# Reading a Tryptophan-Centred Site: A Nanobody Against a DUF4143 Protein

A tryptophan on a strand is the most distinctive feature of this site, offering a broad aromatic face to a binder. It belongs to a DUF4143 domain-containing protein from Pseudomonadota, and the binder is a nanobody. All structures and outcomes here are computed; no experiment stands behind them.

Target sequence: MEVDFVLESTDRQLIGIEVKAAATVTHDDFRGLKKLQTLTGKRFVSGIVLHDGDQALPFGEGLWAVPFAML

Starting nanobody: QVQLQESGGGSVQAGGSLRLSCVASGSISNILSMDWYRQAPGKQRELVAGIASRGTTNYGDFVKGRFTISRDNAKNTVYLQMDSLKPEDTAVYYCAAMVLAGGILLPQYWGHGTQVTVSS

The two are predicted to dock like this:
């Protein structure tokens, strides 16, 4: 499983986070997050790729590319 | 509060074209992206296209160059140009806006949807 962090809430919901040290994000960057989504089903709330770019974009329902600068 | 209003849906023969519009109003200064999703009966909602505030775009894999998202910042409007339509594109198309609210979970606002029907 290629997911850098998995956060679990008190009600057992999961957020997956990948870190990419680059400005460009592609669908392939969500490969690990999509595998986590499949394995965990309804527990999976969102998957996020954190990147060095400056724009936020969806890559699917619950799947987001988010700049580090927005944290 | 962001309000989103879709328009441009309708019925078209396979191979035809439609252009959807989505107008954003309300507290629009924090919108990070405006996006199109679709949901066919009995299927999960899926991303069609997204466009960031500064123009970067992303498309769902099924699009394969048939659809183009664009925006008019002066009108707070995004468009989805849909060409080479197929019956499997029949769905309700929803406009969504992802907004800056702080933290890692980004809230979204949704329009009411517009029906697109493609007949063979």
């Amino acid at each position: 499983m290629e997911v850098d962090f998995v956060l679990e809430s008190t009600d057992r919901q999961l957020i997956g986070i990948e870190v990419k040290a680059a400005a460009t994000v592609t669908h392939d960057d969500f490969r690990g997050l999509k595998k986590l989504q499949t394995l965990t089903g309804k527990r999976f709330v969102s998957g996020i790729v954190l990147h060095d770019g400056d724009q936020a974009l969806p890559f699917g329902e619950g799947l987001w590319a988010v700049p580090f600068a927005m944290l | 509060q962001v309000q989103l209003q879709e328009s441009g849906g309708g019925s078209v023969q396979a191979g035809g074209s439609l252009r959807l519009s989505c107008v954003a109003s309300g507290s629009i200064s924090n919108i990070l992206s405006m996006d199109w999703y679709r949901q066919a009966p009995g299927k999960q909602r899926e991303l069609v296209a997204g466009i960031a505030s500064r123009g970067t775009t992303n498309y769902g894999d099924f699009v394969k160059g048939r659809f183009t998202i664009s925006r008019d910042n002066a009108k707070n409007t995004v468009y989805l140009q849909m060409d080479s339509l197929k019956p499997e594109d029949t769905a309700v198309y929803y406009c969504a806006a992802m907004v800056l609210a702080g933290g890692i979970l980004l809230p979204q606002y949704w329009g009411h949807g517009t029906q697109v029907t493609v007949s063979s």

Numbering runs sequentially along each chain. The tryptophan is the target's Trp64. Around it lie the target's Ala56, Leu57, Pro58 and Met70, all greasy, while Asp54 and Glu61 add negative charge and Gln55 and His27 add polarity. In the starting model, the binder's Met98, Leu106 and Gln108, all in CDR3, rest against Trp64. CDR2 runs along Asp54, Gln55 and His27, and framework Arg45 forms a salt bridge with Glu61. This is the first baseline.

## Tyrosine at 54, phenylalanine at 59, arginine at 105

This mutant has tyrosine in place of Arg54, phenylalanine in place of Tyr59 and arginine in place of Leu105. Together the mutations are expected to hurt badly, and the baseline stays. In CDR2, Arg54 pairs with the target's Asp54 and Tyr59 makes a backbone hydrogen bond to His27; in CDR3, Leu105 lies against Ile15. The mutant has no reliable modelled pose. One likely factor is charge: tyrosine cannot replace arginine's salt bridge.

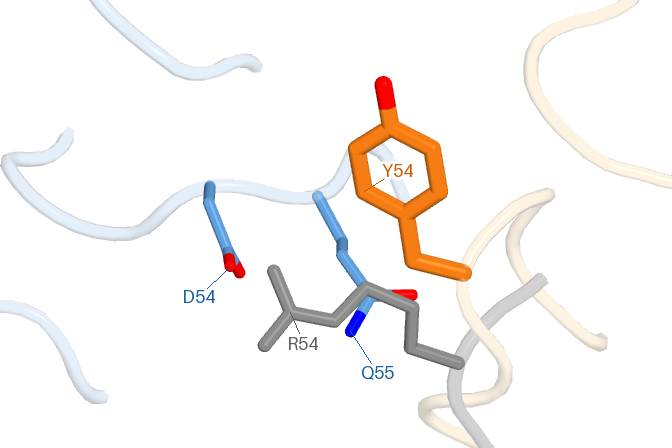
Tyrosine (orange) in place of Arg54 (gray), beside the target's Asp54 and Gln55 (blue). Each close-up shows one of several predicted models, with close polar atoms joined by dashes; only those that persist from model to model count as bonds in the text.

## Methionine at 32 and 52, valine at 98

Here methionine replaces both Leu32 and Ala52, and valine replaces Met98. The prediction is much worse than the baseline, which is kept. Leu32 in CDR1 touches the target's Ala56 and Met70, Ala52 in CDR2 sits on Gln55 and Leu57, and Met98 reaches Ala56, Leu57 and Trp64. None of the new contacts can be placed with confidence. Perhaps methionine is too large for the spot that small Ala52 fills.

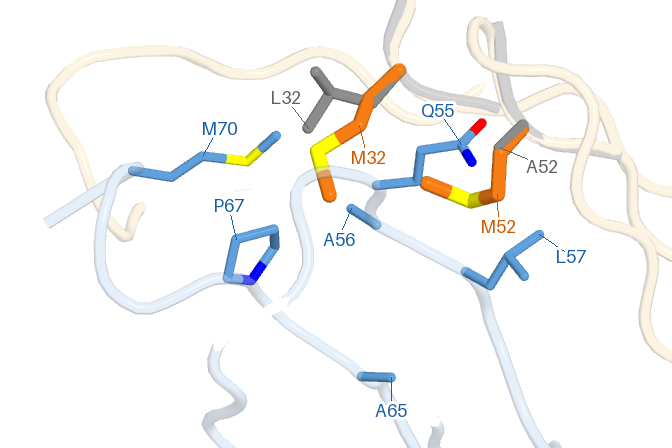
Methionine in place of Ala52 and Leu32, laid onto the earlier design's pose, near the target's Gln55, Ala56, Leu57 and Met70.

## Arginine at 56, glycine at 106

This mutant carries arginine in place of Thr56 and glycine in place of Leu106. It is expected to help, and it becomes the new baseline. Thr56, in CDR2, hydrogen-bonds to the target's Gln55 through its side chain and touches Leu57. Arg56 touches both residues and bonds to Gln55 through its backbone. Gly106 gives up Leu106's contact with Trp64, while the binder's Asp61 gains one with His27. Arginine's longer side chain may offer more contact, but the two mutations are not separated.

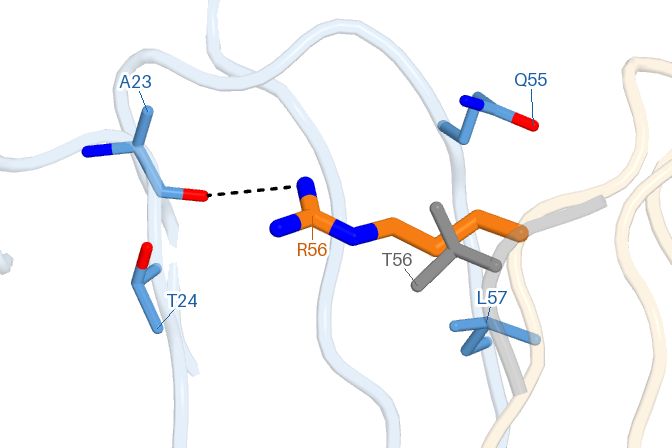
Arginine in place of Thr56, with the target's Gln55 and Leu57 nearby.

## Valine at 33, tryptophan at 98

Valine takes the place of Ser33 and tryptophan that of Met98. The pair is expected to hurt badly; the baseline is unchanged. Ser33, in CDR1, only grazes the target's Ala56, Pro58 and Trp64, whereas Met98 rests on Trp64. The mutant's pose is unreliable, so its new contacts cannot be read. Both replacements are bulkier than what they replace, and crowding is a plausible cause.

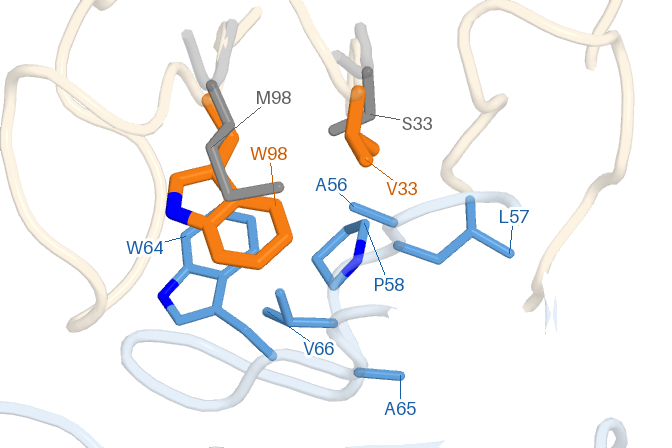
Tryptophan in place of Met98 and valine in place of Ser33, laid onto the earlier design's pose, near the target's Ala56, Pro58 and Trp64.

## Phenylalanine at 55, valine at 56

In CDR2, phenylalanine replaces Gly55 and valine replaces Arg56. A large predicted loss follows, and the baseline stands. Both original residues make backbone hydrogen bonds to the target's Gln55, and Arg56 also touches Gln55 and Leu57. No trustworthy pose shows what survives. Phenylalanine brings a large ring where glycine has no side chain, which may disturb this close approach.

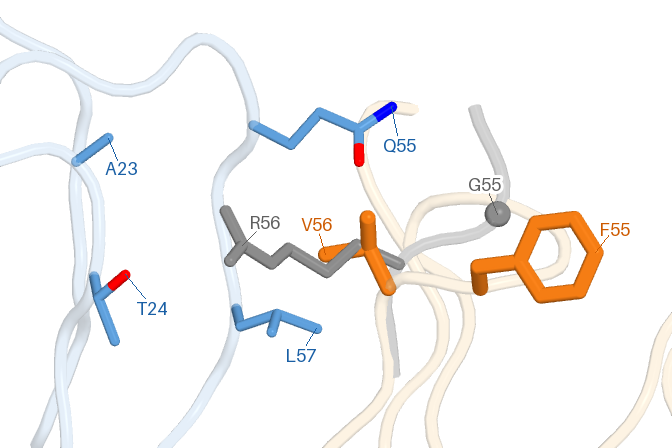
Valine in place of Arg56 and phenylalanine in place of Gly55, near the target's Gln55 and Leu57.

## Isoleucine at 32, leucine at 98, serine at 103

This mutant has isoleucine in place of Leu32, leucine in place of Met98 and serine in place of Gly103. It is expected to hurt, though less severely than a collapse of the pose, and is not carried forward. Ile32 still touches the target's Ala56 and Met70, and Leu98 still touches Trp64. Ser103 in CDR3 grazes Met70, as Gly103 does, and now Leu71 too. The contacts do not explain the decline.

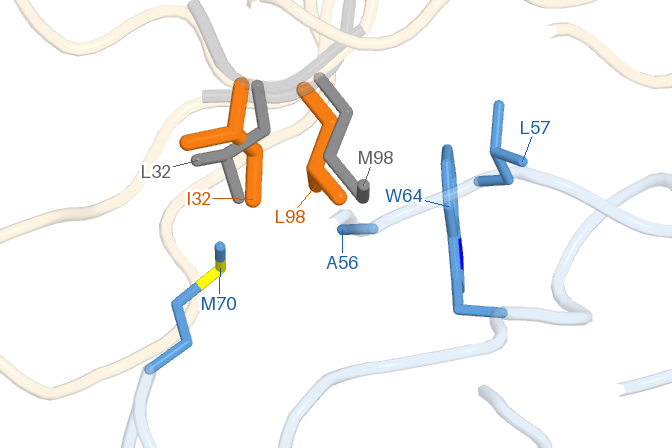
Isoleucine in place of Leu32 and leucine in place of Met98, near the target's Ala56, Trp64 and Met70.

## Arginine at 33, tryptophan at 59

Arginine stands in place of Ser33, and tryptophan in place of Tyr59. The mutant is predicted to be far worse, leaving the baseline as it was. Ser33 lightly meets the target's Ala56, Pro58 and Trp64; Tyr59 holds His27 through a backbone hydrogen bond. Neither new residue has a dependable position. A long, charged arginine probably suits this largely greasy patch poorly.

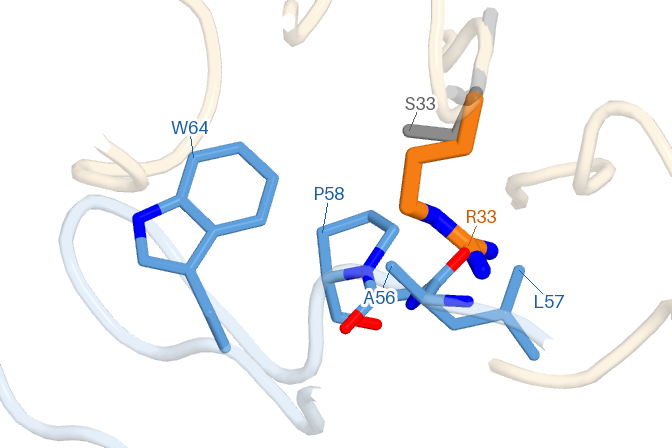
Arginine in place of Ser33, laid onto the earlier design's pose, near the target's Ala56, Pro58 and Trp64.

## Threonine at 54, serine at 101

Threonine replaces Arg54 and serine replaces Ala101. The change is expected to hurt, and the baseline remains. Thr54 hydrogen-bonds to the target's Gln55 but loses the salt bridge with Asp54. Position 101, in CDR3, has no lasting target contact either way. Gly55 also loses its backbone bond to Gln55, and framework Tyr37 its contact with Glu61. The missing positive charge is a reasonable, though unproven, explanation.

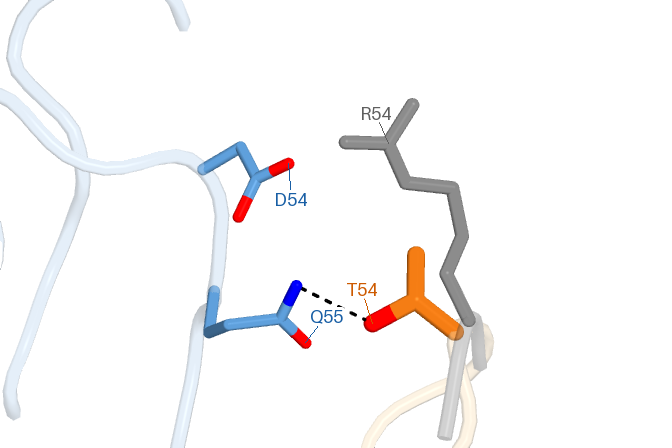
Threonine in place of Arg54, beside the target's Asp54 and Gln55.

## Valine at 58, leucine at 103

Valine replaces Asn58, and leucine replaces Gly103. Little change is expected, so the baseline is retained. Asn58, in CDR2, uses its side chain to hydrogen-bond to the backbone of the target's Pro58 and also touches Phe59. Val58 loses that bond but touches Leu57, Pro58 and Phe59. Leu103 adds contacts with Trp64 and Val66 and a backbone hydrogen bond to Ser46. Greasy gains may offset the polar loss.

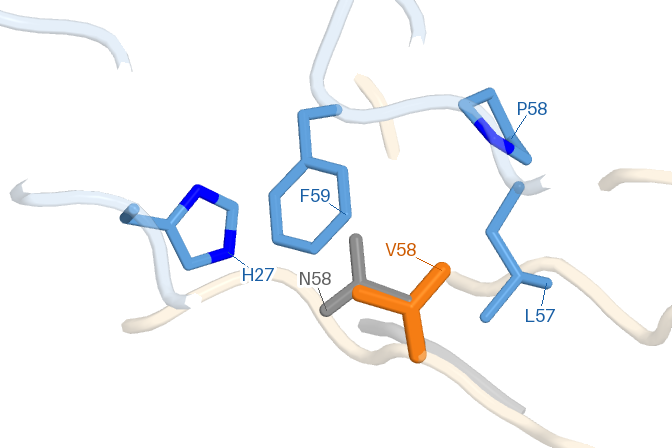
Valine in place of Asn58, near the target's Leu57, Pro58 and Phe59.

## Isoleucine at 32, glutamine at 51, tyrosine at 55

This mutant combines isoleucine in place of Leu32, glutamine in place of Ile51 and tyrosine in place of Gly55. It is expected to hurt badly and is dropped. Leu32 touches the target's Ala56 and Met70, Ile51 in CDR2 just reaches Leu57, and Gly55 bonds to Gln55 through its backbone. The mutant's contacts cannot be modelled reliably. Tyrosine's bulk at a glycine position is one possible cause.

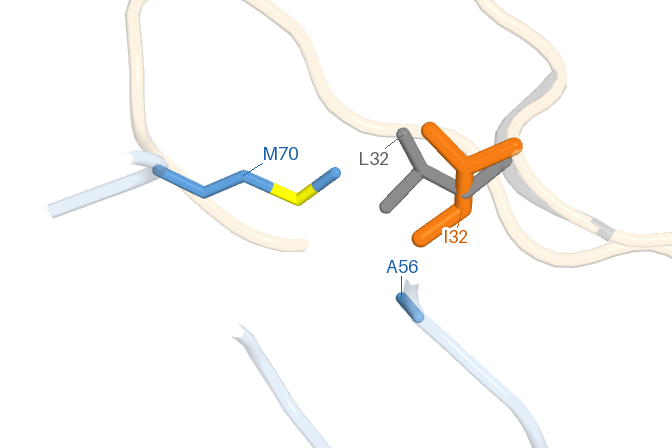
Isoleucine in place of Leu32, laid onto the earlier design's pose, near the target's Ala56 and Met70.

## Tyrosine at 35, threonine at 55

Tyrosine takes the place of Asp35 and threonine that of Gly55. The predicted loss is large, and the baseline stays. Asp35, in CDR1, lies against the target's Pro58, while Gly55 makes its backbone bond to Gln55. Neither interaction can be traced in the mutant, whose pose is uncertain. Each new side chain is larger than the old one, so crowding may contribute.

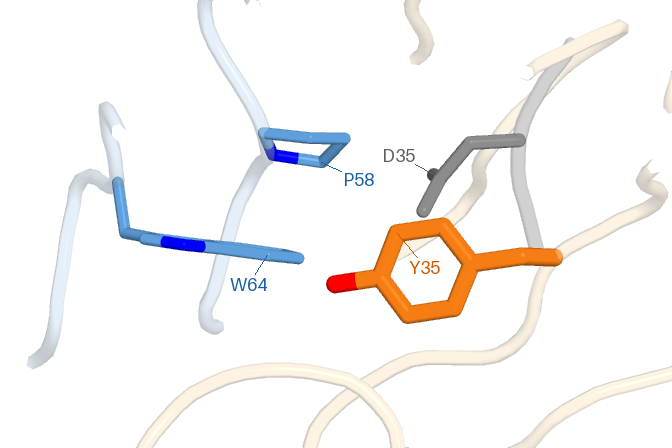
Tyrosine in place of Asp35, near the target's Pro58 and Trp64.

## Tryptophan at 35, lysine at 54

Here tryptophan replaces Asp35 and lysine replaces Arg54. The mutant is expected to fare far worse, so the baseline holds. Yet Trp35 touches the target's Pro58 and gains Trp64, and Lys54 keeps the salt bridge with Asp54. Elsewhere, Tyr37 loses Glu61, Arg56 loses its side-chain contact with Gln55, and the binder's Asp61 loses His27. These losses fit the direction of the result but hardly account for its size.

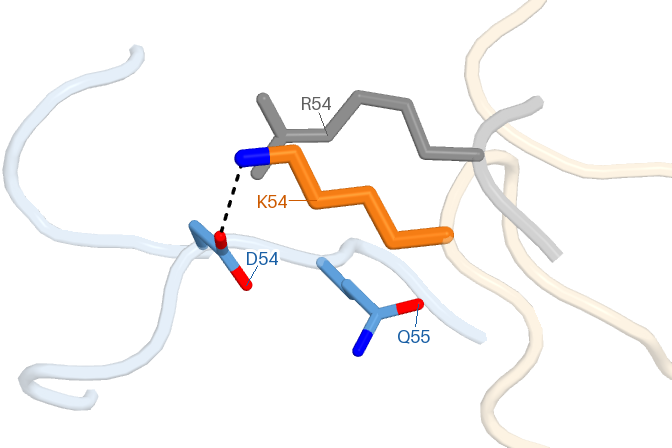
Lysine in place of Arg54, beside the target's Asp54 and Gln55.

## Asparagine at 35, alanine at 98

Asparagine stands in place of Asp35 and alanine in place of Met98. This is expected to help, and the mutant becomes the baseline. Asn35 still touches the target's Pro58 and Ala98 still meets Trp64, although Tyr37 loses contact with Glu61. The contact list shows no clear source for the gain. Smaller Ala98 may fit more easily against Trp64, but the mutations come as a pair.

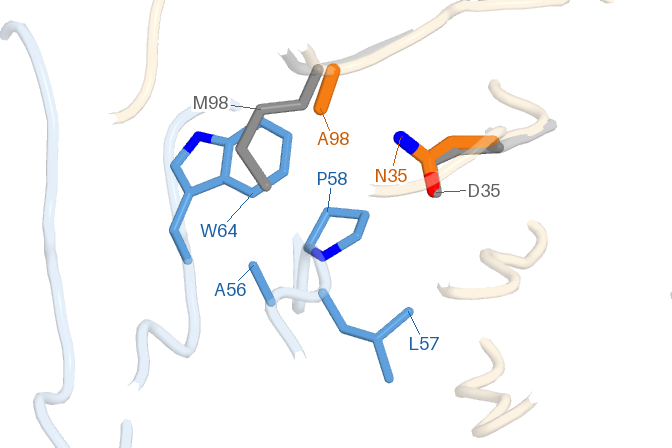
Asparagine in place of Asp35 and alanine in place of Met98, near the target's Pro58 and Trp64.

## Aspartate at 35, proline at 105

Aspartate replaces Asn35, restoring the original residue, and proline replaces Leu105. The prediction is about level with the baseline, which is kept. Asp35 touches the target's Pro58 just as Asn35 does. Leu105 rests on Trp64 in this baseline; Pro105 does too and adds Val66. Ile104 gains Ile15, but Gln108 loses Trp64. These exchanges may roughly cancel.

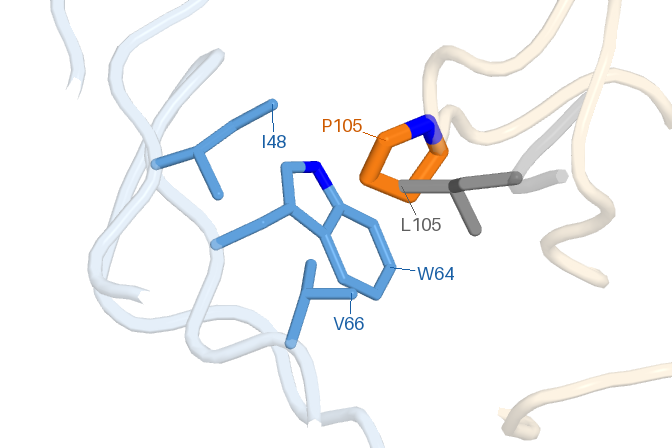
Proline in place of Leu105, near the target's Ile48, Trp64 and Val66.

## Isoleucine at 32, aspartate at 35, proline at 105

This mutant puts isoleucine in place of Leu32, aspartate in place of Asn35 and proline in place of Leu105. It is expected to help and becomes the baseline. Ile32 keeps Leu32's contacts with the target's Ala56 and Met70, and Pro105 touches Ile48, Trp64 and Val66. Since the previous mutant differs only at position 32, isoleucine appears to add something in this setting, perhaps through its different greasy shape.

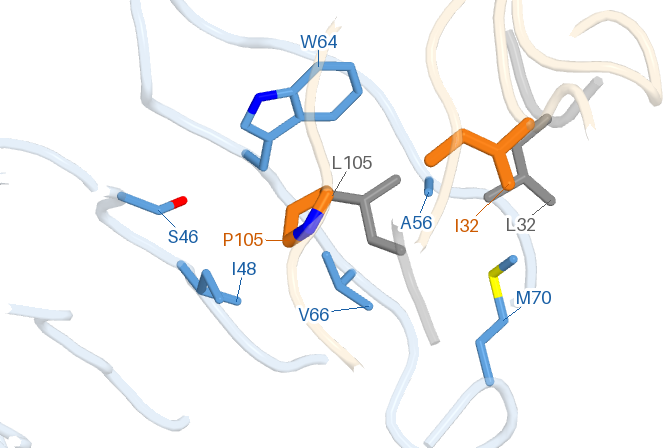
Proline in place of Leu105 and isoleucine in place of Leu32, near the target's Ile48, Ala56, Trp64, Val66 and Met70.

## Leucine at 50, glutamate at 98

Leucine replaces Gly50 and glutamate replaces Ala98. The pair is expected to hurt badly, and the baseline is unchanged. Gly50, in CDR2, skims the target's Leu57 and Pro58, while Ala98 rests on Trp64. The mutant's pose is too uncertain to show replacements for these contacts. Glutamate places a negative charge in a greasy setting, a likely but unisolated problem.

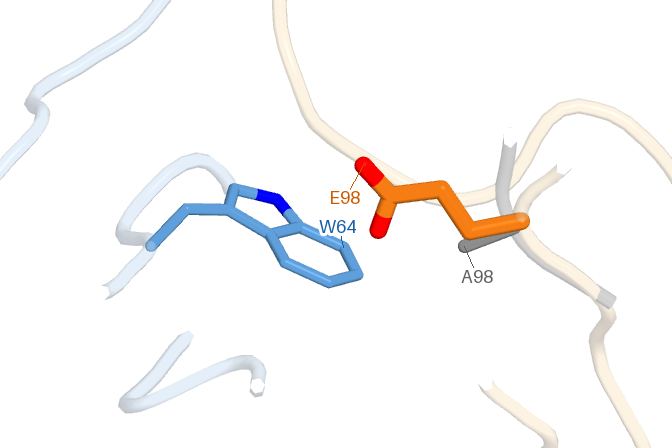
Glutamate in place of Ala98, laid onto the earlier design's pose, near the target's Trp64.

## The overall best design

The overall best is the mutant with Ile32, Asp35 and Pro105, which also carries Arg56, Ala98 and Gly106 from earlier baselines. It is predicted to be far better than the starting nanobody, with a confidently modelled interface.

Best design: QVQLQESGGGSVQAGGSLRLSCVASGSISNIISMDWYRQAPGKQRELVAGIASRGRTNYGDFVKGRFTISRDNAKNTVYLQMDSLKPEDTAVYYCAAAVLAGGIPGPQYWGHGTQVTVSS

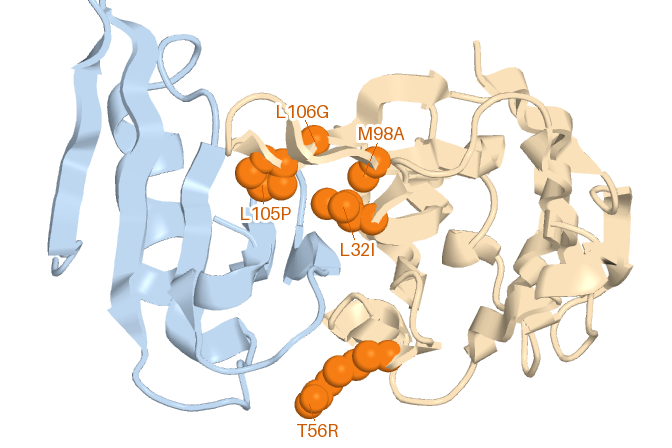
The whole complex, with the target in pale blue, the binder in pale orange, and the side chains that differ from the start as orange spheres.

## What this target wants from a binder

The predictions favor a compact, greasy surface around the target's Trp64. At position 98, alanine appears in the best design; valine, leucine, tryptophan and glutamate all accompany losses, though never alone. Proline at 105 extends contact to Ile48 and Val66, while isoleucine at 32 suits Ala56 and Met70 in the final setting but does not rescue other combinations. Asp35 and Asn35 both look acceptable, whereas tyrosine and tryptophan there appear in poor mutants.

Along the polar edge, arginine at 54 is the best-supported partner for the target's Asp54. Lysine keeps the salt bridge, but its trial is clouded by Trp35. Gly55 is best left alone: phenylalanine, tyrosine and threonine all coincide with large losses, always in company. Arg56 is favored beside Gln55 and Leu57, and Tyr59 is a sensible residue to keep near His27. Asn58 seems more replaceable, since valine comes out level when paired with Leu103.

The main things to avoid are added bulk at the tight glycine positions, charge against the greasy centre, and the loss of positive charge opposite Asp54. These remain expectations from models, not demonstrated rules of binding.